# Side-chain swaps in a minibinder against a bacterial response regulator domain

The most distinctive residue of the site was a phenylalanine at the very end of the target chain, an aromatic ring on a surface built mostly from aliphatic and charged side chains. The target was a bacterial response regulatory domain-containing protein, and the binder was a helical minibinder of 83 residues. Every structure and every effect on binding described here was computed, and none was measured.

Target sequence: MKILIAEDDVMTRVILQEMLSEVGTTHGVENGREAIDVFTRALHDKDPFDLVCLDIMMPELNGQDALVRIRKIEEDMGVIPEYQVKVIMITALSDPENIMKAHVEGRCEAYMTKPVKMNNLLDQIKKLGLVVSYSF

Starting binder sequence: MSRREEFEREINLMRRIMRRLARVARNEDEHEDAYEQMQEMLEELREKYVGDSEFREEFERFKREFYRFFRRLLRALRRAARQ

Structure prediction before any mutation:
């Protein structure tokens, strides 16, 4: 499983990368613009990501806007819904407006609140239909 | 995966995170953020395993390692900030 992690906070990004390295190969970026660039390059190279974890509050381009752009890129490249990347949005509990906006507009599959717990993360990955196989 | 293997894997995950934090943490705010998130992970580990006597001593040993790590990291960051 190939995983993109977009999180501007270095501590949270480290924790997420180590958690998700248990189930796949991770690529960490610090903002929404980098997330789009890396995602797009992977899609063009025919080695797409299976999962994208997006923090909502990022500099340059926030996670909700990044998701909208990612979905547009997939649509423009003819990626049908069944093959579109699975997206988990990560948010602070104090951001209910952004939770509702991303759910209605962004077409993300799941939300998680900070702090991210390993068992909750694995449960969301399973609910998305992704195969959880521990990397040894 | 056996319950023993799972326990060891979760302990080693936390150790990997701690080692990376030692290299990347820059200030007290980053330390506090990491500490709070890692305390949640430690409590989850306790809830999952400490009820079983097989893991209790090993968990308590790791718990001491965990708190020692964060105390040392905080002291190092405070010293760096005064320079």
């Amino acid at each position: 499983m190939k995983i993109l992690i977009a999180e501007d906070d270095v501590m949270t990004r480290v924790i997420l990368q180590e958690m998700l390295s248990e189930v796949g190969t991770t690529h960490g970026v610090e903002n929404g613009r980098e997330a789009i660039d890396v995602f797009t390059r992977a899609l063009h190279d025919k080695d797409p990501f299976d999962l994208v974890c997006l923090d909502i509050m990022m500099p340059e381009l926030n996670g909700q806007d990044a998701l909208v752009r990612i979905r547009k890129i997939e649509e423009d490249m003819g990626v049908i819904p069944e093959y579109q990347v699975k997206v988990i949005m990560i948010t602070a509990l104090s951001d209910p407006e952004n939770i509702m906006k991303a759910h209605v507009e962004g077409r993300c599959e799941a939300y998680m609140t900070k702090p991210v717990k390993m068992n909750n993360l694995l449960d969301q990955i399973k609910k998305l239909g992704l195969v959880v196989s521990y990397s040894f | 995966m056996s319950r023993r293997e799972e326990f060891e894997r979760e302990i080693n995950l936390m150790r990997r995170i701690m080692r990376r934090l030692a290299r990347v943490a820059r200030n007290e705010d980053e330390h506090e953020d990491a500490y709070e998130q890692m305390q949640e992970m430690l409590e989850e580990l306790r809830e999952k395993y400490v009820g079983d006597s097989e893991f209790r001593e090993e968990f308590e040993r790791f718990k001491r390692e965990f708190y020692r790590f964060f105390r040392r990291l905080l002291r190092a960051l405070r010293r760096a900030a005064r320079q």

In the starting model, the binder's first helix laid Leu13, Ile17, Leu21 and Val24 along a target helix bearing Val10, Met11, Ile15 and Met19. Beside them, binder Arg9, Arg16 and Arg20 formed salt bridges with the acidic pair of target Glu18 and Glu22. The second helix ran from target Met11 to the loop carrying Pro115 and Lys117, while the binder's amino terminus met the target's tail at Tyr134 and Phe136. Each mutant was made from the best design so far, the incumbent, and compared with it.

1. The first swap was binder arginine 16 to leucine, in the first helix, where the arginine had formed salt bridges with target Glu18 and Glu22. It was predicted to be severely damaging, and the starting design remained the incumbent. The mutant could not be placed reliably on the target, so there were no new contacts to inspect. Leucine offers neither charge nor hydrogen bonds to carboxylates, and the likely reading was that the arginine had helped fix the helix against this acidic patch.

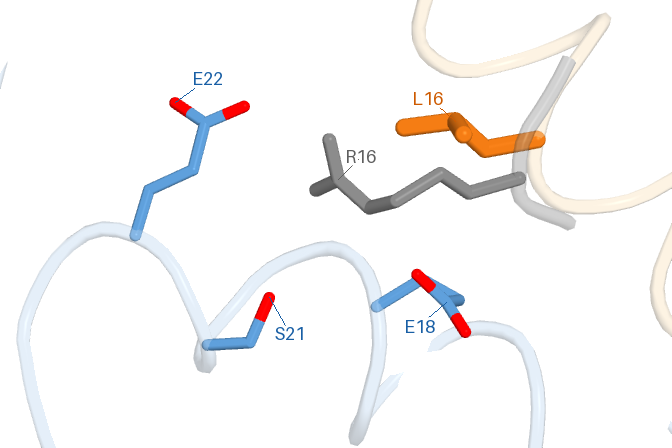
Binder arginine 16 to leucine near target Glu18, Ser21 and Glu22, with the old side chain in gray, the new one in orange and the target's residues in blue. Each close-up shows one of several predicted models, with close polar atoms joined by dashes; some don't hold up in repeat predictions, and the text doesn't count them.

2. Binder lysine 48 to isoleucine altered a second-helix residue that only grazed target Asn119. This swap was predicted to be tolerated, with no real change, and was not kept. The isoleucine found no lasting contact with the target, which suggested that the position lay too near the margin for either side chain to contribute much.

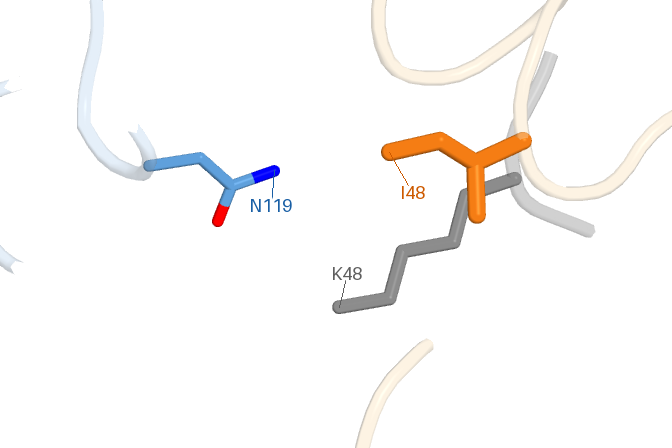
Binder lysine 48 to isoleucine, shown with target Asn119.

3. Near the start of the first helix, binder glutamate 6 to arginine reversed the charge of a residue with no persistent target contact. The prediction was that this was advantageous, and the mutant became the incumbent. Arg6 lay against target Phe136. A guanidinium group can interact favorably with an aromatic ring, and a positive charge may also have suited the target's carboxyl terminus better than a negative one.

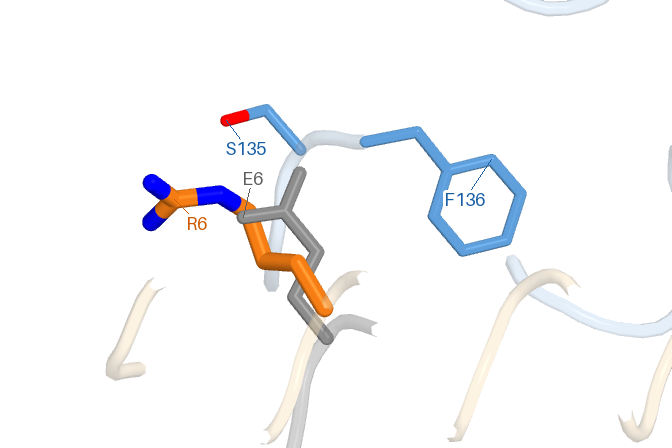
Binder glutamate 6 to arginine, shown with target Ser135 and Phe136.

4. One turn along the same helix came binder glutamate 10 to phenylalanine. The glutamate had made only glancing contact with target Phe136. The swap was predicted to be strongly advantageous and was carried forward alongside Arg6. The new ring packed against Phe136, and binder Leu13 gained a contact with target Met118. An aromatic partner probably suited the terminal phenylalanine much better than a carboxylate had, and may have helped draw these residues into a small hydrophobic cluster.

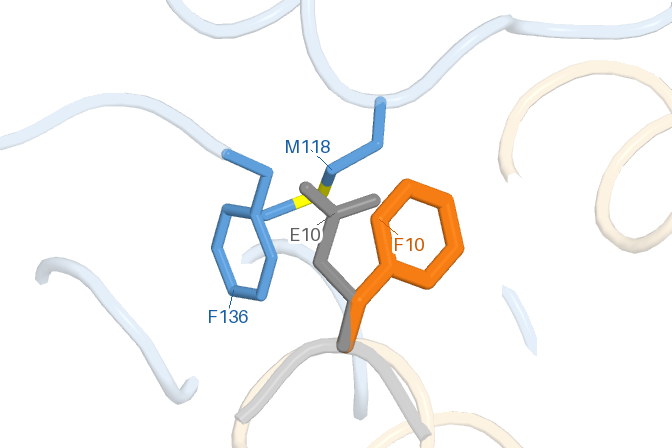
Binder glutamate 10 to phenylalanine, shown with target Met118 and Phe136.

5. In the second helix, binder glutamate 40 to threonine shortened a side chain that, in the incumbent, rested on target Pro115. Predicted to be advantageous, this mutant took over as the incumbent. Thr40 kept the proline contact and also packed against target Lys117. A compact, partly nonpolar side chain may have fitted this loop more snugly than a long, flexible acid.

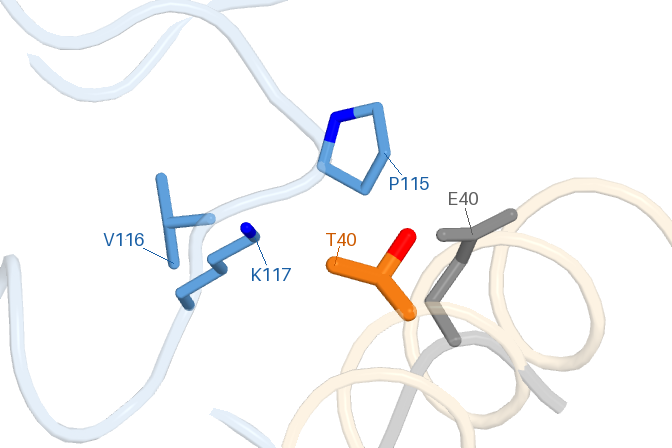
Binder glutamate 40 to threonine, shown with target Pro115, Val116 and Lys117.

6. Binder glutamate 44 to leucine lay one turn farther on. The glutamate had packed against target Lys117 and Met118 and formed hydrogen bonds with the backbone of Met118 and Asn119, as well as the Asn119 side chain. The predicted effect was very damaging, and the swap was dropped. Leucine touched Met118 and Asn119, but its side chain could not hydrogen-bond. Although some packing appeared elsewhere, the salt bridge from binder Glu47 to target Lys117 disappeared, as did the contacts of binder Arg9 with Phe136 and binder Leu13 with Met118. The glutamate had probably capped the target helix beginning at Met118, where exposed backbone amides favor an acceptor.

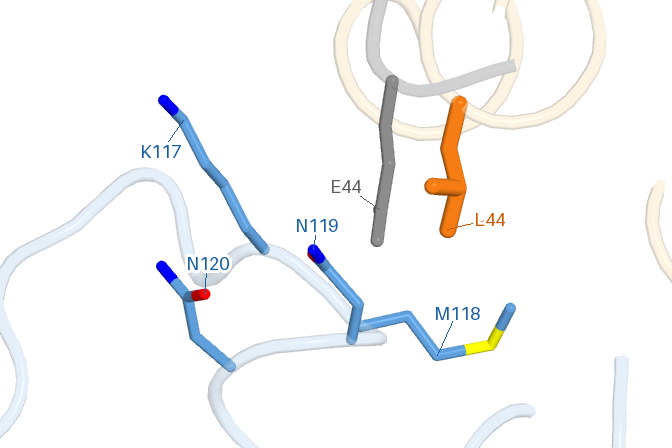
Binder glutamate 44 to leucine, shown with target Lys117, Met118, Asn119 and Asn120.

7. Binder methionine 41 to valine changed a second-helix residue that lay against target Met19. It was predicted to be tolerated but brought no gain, so the methionine stayed. Valine merely brushed target Val116, while farther away binder Arg26 picked up a contact with target Val10. The packing between the two methionines therefore seemed dispensable, at least with a nonpolar replacement.

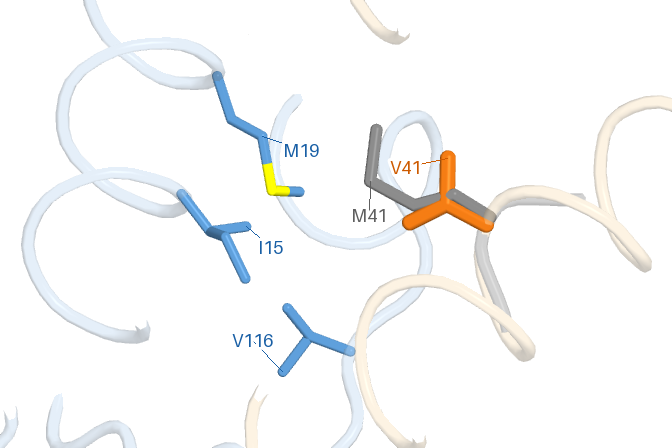
Binder methionine 41 to valine, shown with target Ile15, Met19 and Val116.

8. Early in the second helix, binder glutamate 30 to aspartate removed a methylene group. The glutamate had touched target Asp9 and Met11, with its negative charge close to that of Asp9. This swap was predicted to be damaging and was set aside. Asp30 still reached Met11 and still sat near the like charge, but it no longer packed against Asp9. The shorter side chain apparently kept the repulsion while giving up some of the contact that had offset it.

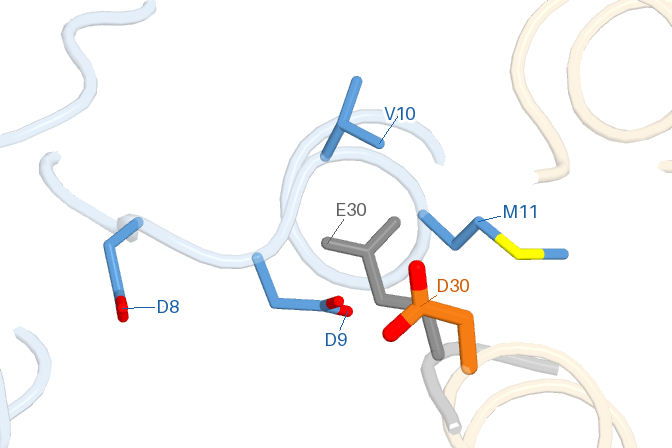
Binder glutamate 30 to aspartate, shown with target Asp8, Asp9, Val10 and Met11.

9. Binder tyrosine 49 to alanine removed a ring at the far end of the second helix that had just reached target Phe136. The mutant came out level with the incumbent, so the swap was predicted to be tolerated, though it was not adopted. Alanine had no regular contact with the target, and binder Glu44 lost its hydrogen bond to the side chain of target Asn119. Neither that bond nor the tyrosine's light touch appeared essential.

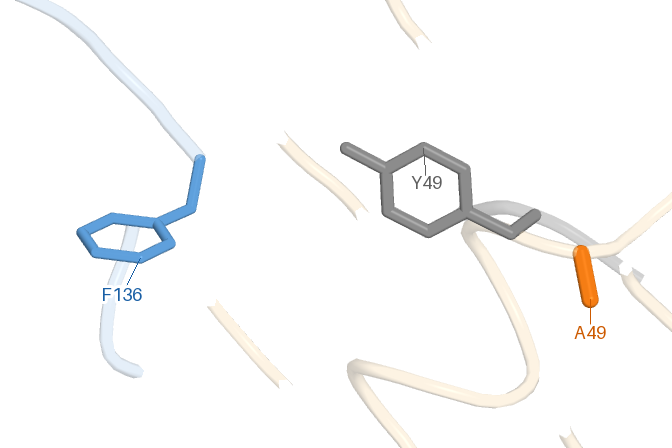
Binder tyrosine 49 to alanine, shown with target Phe136.

10. Binder methionine 41 to aspartate returned to the residue that sat against target Met19. It was predicted to be highly damaging, and the incumbent stood. No trustworthy arrangement of the complex emerged. Since valine had been acceptable here, losing the methionine was unlikely to be the whole cause. More plausibly, a carboxylate was costly to bury near target Ile15 and Met19, and aspartate's poor helix propensity may have added to the cost.

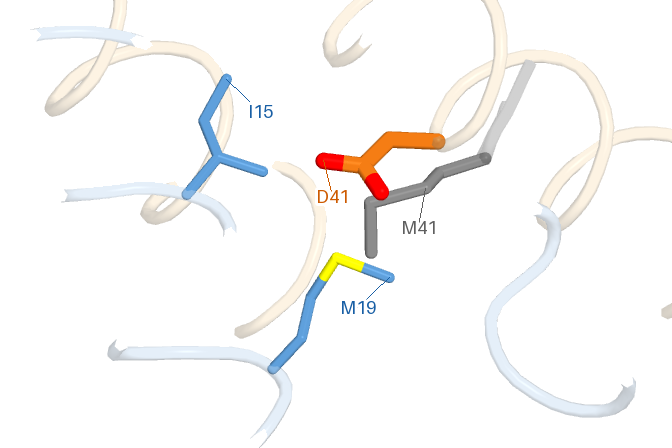
Binder methionine 41 to aspartate, laid onto the incumbent's pose and shown with target Ile15 and Met19.

11. Binder histidine 31 to methionine replaced a second-helix residue that skimmed target Met11. The swap was predicted to be neutral and was left behind. Met31 did pack against Met11, while binder Glu30 lost both its packing and its like-charge proximity with target Asp9. These small changes may have canceled out, so an added hydrophobic contact did not in itself make a better design.

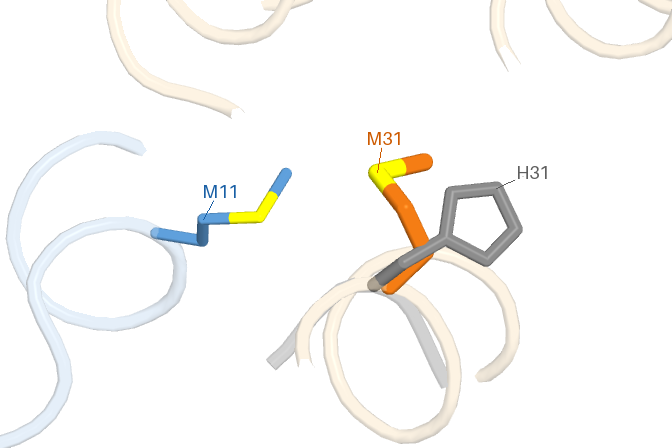
Binder histidine 31 to methionine, shown with target Met11.

12. At the same position, binder histidine 31 to tyrosine put a larger ring in place of the one at the fringe of target Met11. This too was predicted to be tolerated without benefit, and histidine was retained. Tyrosine made equally faint contact with Met11, although binder Glu30 gained a hydrogen bond to the backbone of target Val10. With three quite different side chains faring alike, position 31 seemed to bear little of the load.

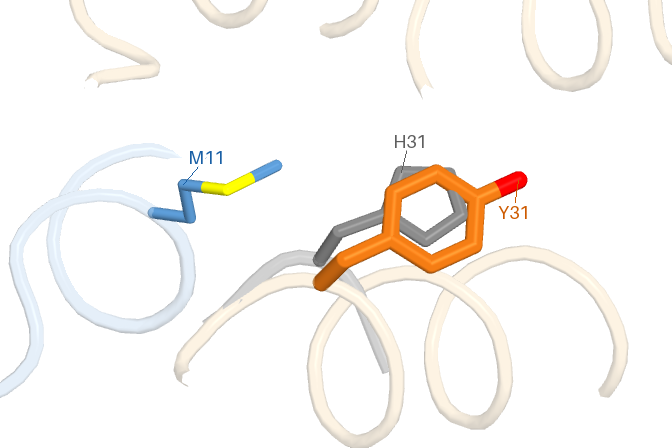
Binder histidine 31 to tyrosine, shown with target Met11.

13. Binder glutamate 44 to tyrosine exchanged the acid that lay against target Lys117 and hydrogen-bonded to Met118 and Asn119 for an aromatic residue with a hydroxyl. A heavily damaging effect was predicted, and the mutant was discarded. Tyrosine packed against Asn119 but made none of the hydrogen bonds. Binder Leu13 lost target Met118, binder Val24 lost target Val14, and the salt bridge from binder Glu47 to Lys117 broke again. Together with the leucine result, this pointed to a need for a well-placed acceptor that bulk could not meet.

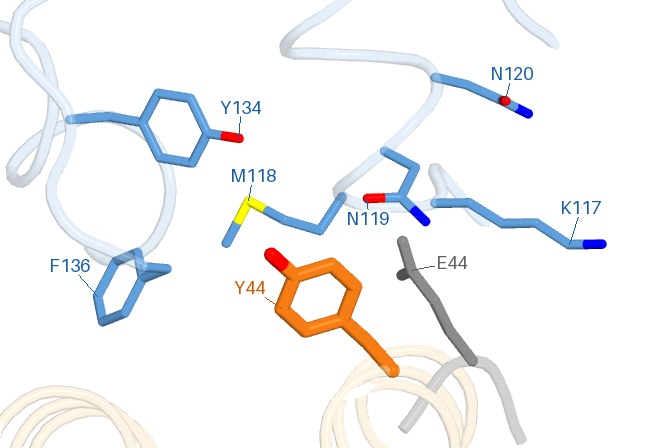
Binder glutamate 44 to tyrosine, shown with target Lys117, Met118, Asn119, Asn120, Tyr134 and Phe136.

14. In the first helix, binder leucine 13 to lysine put a charge on a residue nestled among target Glu18, Glu22, Met118 and Phe136. The swap was predicted to be tolerated, and the incumbent was unchanged. Lysine still packed against Glu18 and Phe136, formed a salt bridge with Glu22, and hydrogen-bonded to target Ser21 and the Glu18 backbone. The Met118 contact went, and packing elsewhere shifted in both directions. Lying between nonpolar and acidic surfaces, this position could apparently trade one kind of interaction for the other.

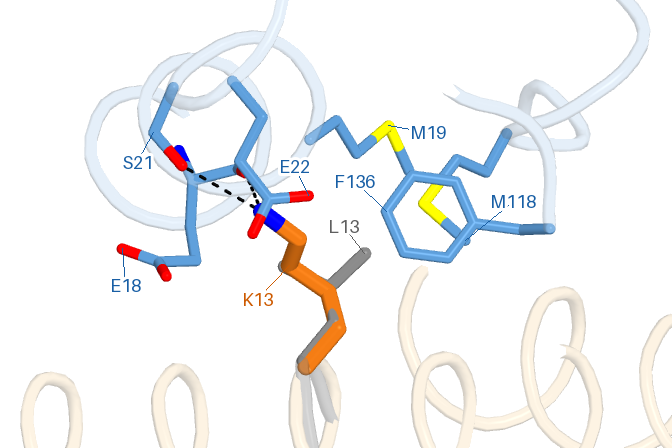
Binder leucine 13 to lysine, shown with target Glu18, Met19, Ser21, Glu22, Met118 and Phe136.

15. Binder arginine 9 to tyrosine changed a first-helix residue that formed a salt bridge with target Glu22, hydrogen-bonded to Tyr134 and lay against both Tyr134 and Phe136. It was predicted to be strongly damaging and went no further. Tyr9 touched Glu22 and Phe136 and made a hydrogen bond to Glu22, but the salt bridge and the Tyr134 contacts were gone. Arginine had probably tied the acidic helix to the aromatic tail in a way that a neutral ring could not.

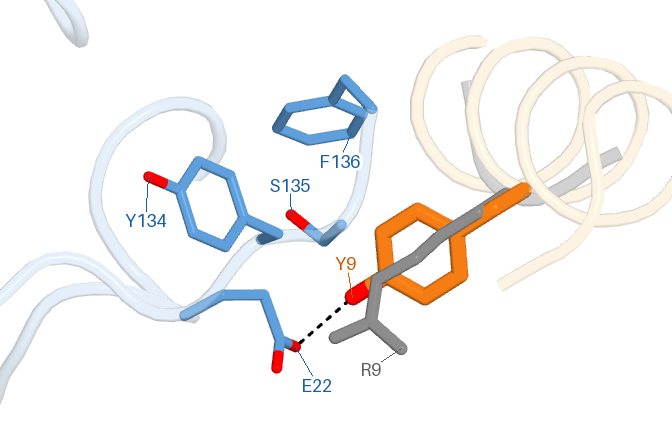
Binder arginine 9 to tyrosine, shown with target Glu22, Tyr134, Ser135 and Phe136.

16. Binder isoleucine 17 to leucine moved the branch point of a first-helix side chain seated on target Ile15 and Glu18. The prediction marked it as damaging, so isoleucine stayed. Leucine kept both contacts and added target Val14. Elsewhere, new hydrogen bonds formed with target Gln17 and Thr12, while binder Arg16 stopped packing against Glu18 and binder Val24 against Val14. The altered shape may have unsettled its neighbors, but the contacts did not clearly explain the result.

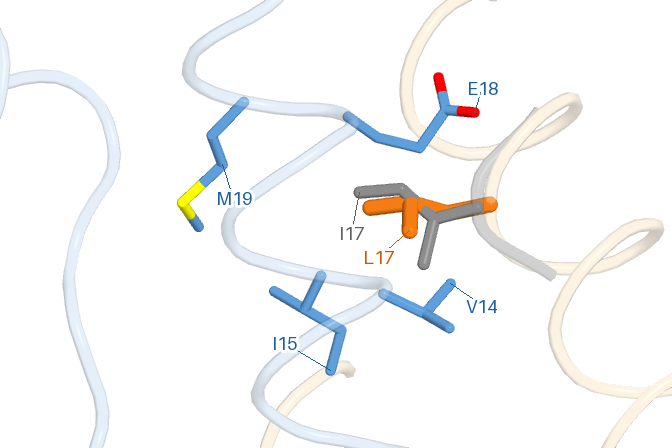
Binder isoleucine 17 to leucine, shown with target Val14, Ile15, Glu18 and Met19.

17. Binder glutamate 30 to glutamine neutralized the residue that touched target Met11 and the similarly charged Asp9. The swap was predicted to be tolerated, with no advantage, and was not taken up. Glutamine preserved both contacts and removed the like-charge pairing. Set beside the aspartate mutant, this suggested that reach mattered more than charge at position 30.

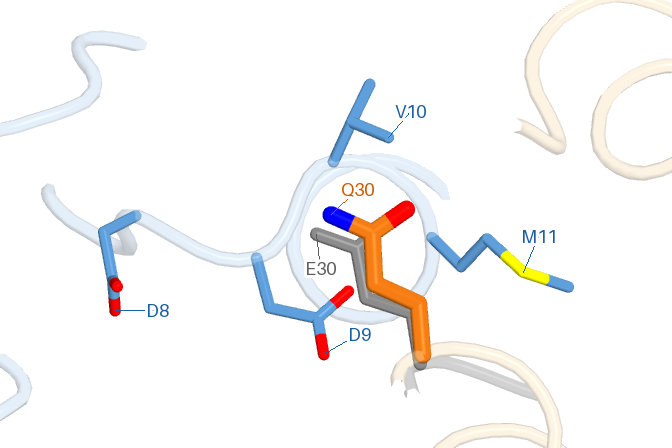
Binder glutamate 30 to glutamine, shown with target Asp8, Asp9, Val10 and Met11.

18. Binder tyrosine 49 to phenylalanine took the hydroxyl off the ring that lightly touched target Phe136. This was predicted to be damaging, and the tyrosine was kept. Phenylalanine made the same marginal contact, but the salt bridge between binder Glu47 and target Lys117 was lost. That loss may have contributed, although the contacts left it unclear why removing the hydroxyl cost more than cutting back to alanine had.

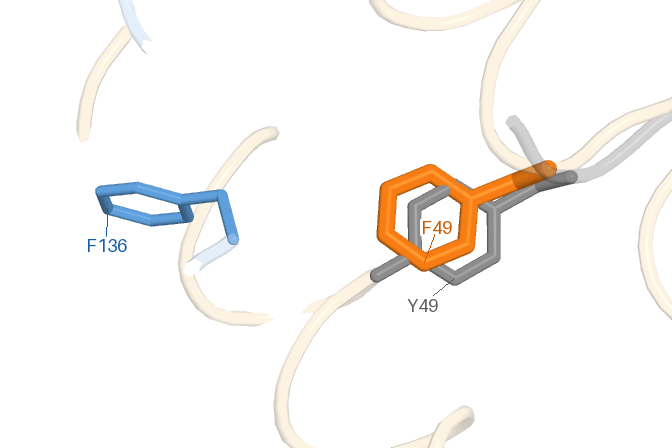
Binder tyrosine 49 to phenylalanine, shown with target Phe136.

The best design overall was the fifth mutant, which combined glutamate 6 to arginine, glutamate 10 to phenylalanine and glutamate 40 to threonine. It was predicted to be far better than the starting design, and its interface was modelled with confidence.

Final binder sequence: MSRRERFERFINLMRRIMRRLARVARNEDEHEDAYEQMQTMLEELREKYVGDSEFREEFERFKREFYRFFRRLLRALRRAARQ

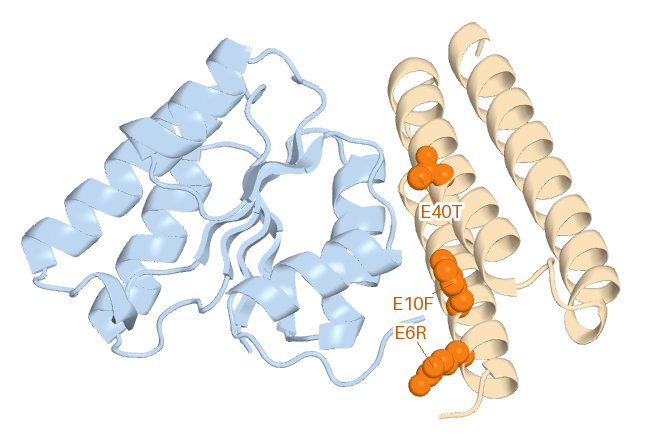
The whole final complex, with the target in pale blue, the binder in pale orange and the side chains that differ from the start as orange spheres.

The predictions favored a binder with precise polar anchors around a nonpolar center. Binder Arg9 and Arg16 met the acidic patch of target Glu18 and Glu22, and binder Glu44 accepted hydrogen bonds from the backbone of target Met118 and Asn119. In the center, near target Ile15 and Met19, isoleucine was preferred to leucine at binder position 17, and either methionine or valine served at 41. The largest predicted gain came from an aromatic ring at position 10 against target Phe136. Threonine at 40 was favored beside target Pro115 and Lys117, as was arginine at 6, although its contact with Phe136 did not persist in the final model.

Binder position 13 accepted leucine or lysine, and positions 31 and 48 were indifferent to the swaps tried. The predictions argued against replacing the three charged anchors with nonpolar or aromatic residues, placing an acid at 41, shortening 30 to aspartate, or putting phenylalanine at 49.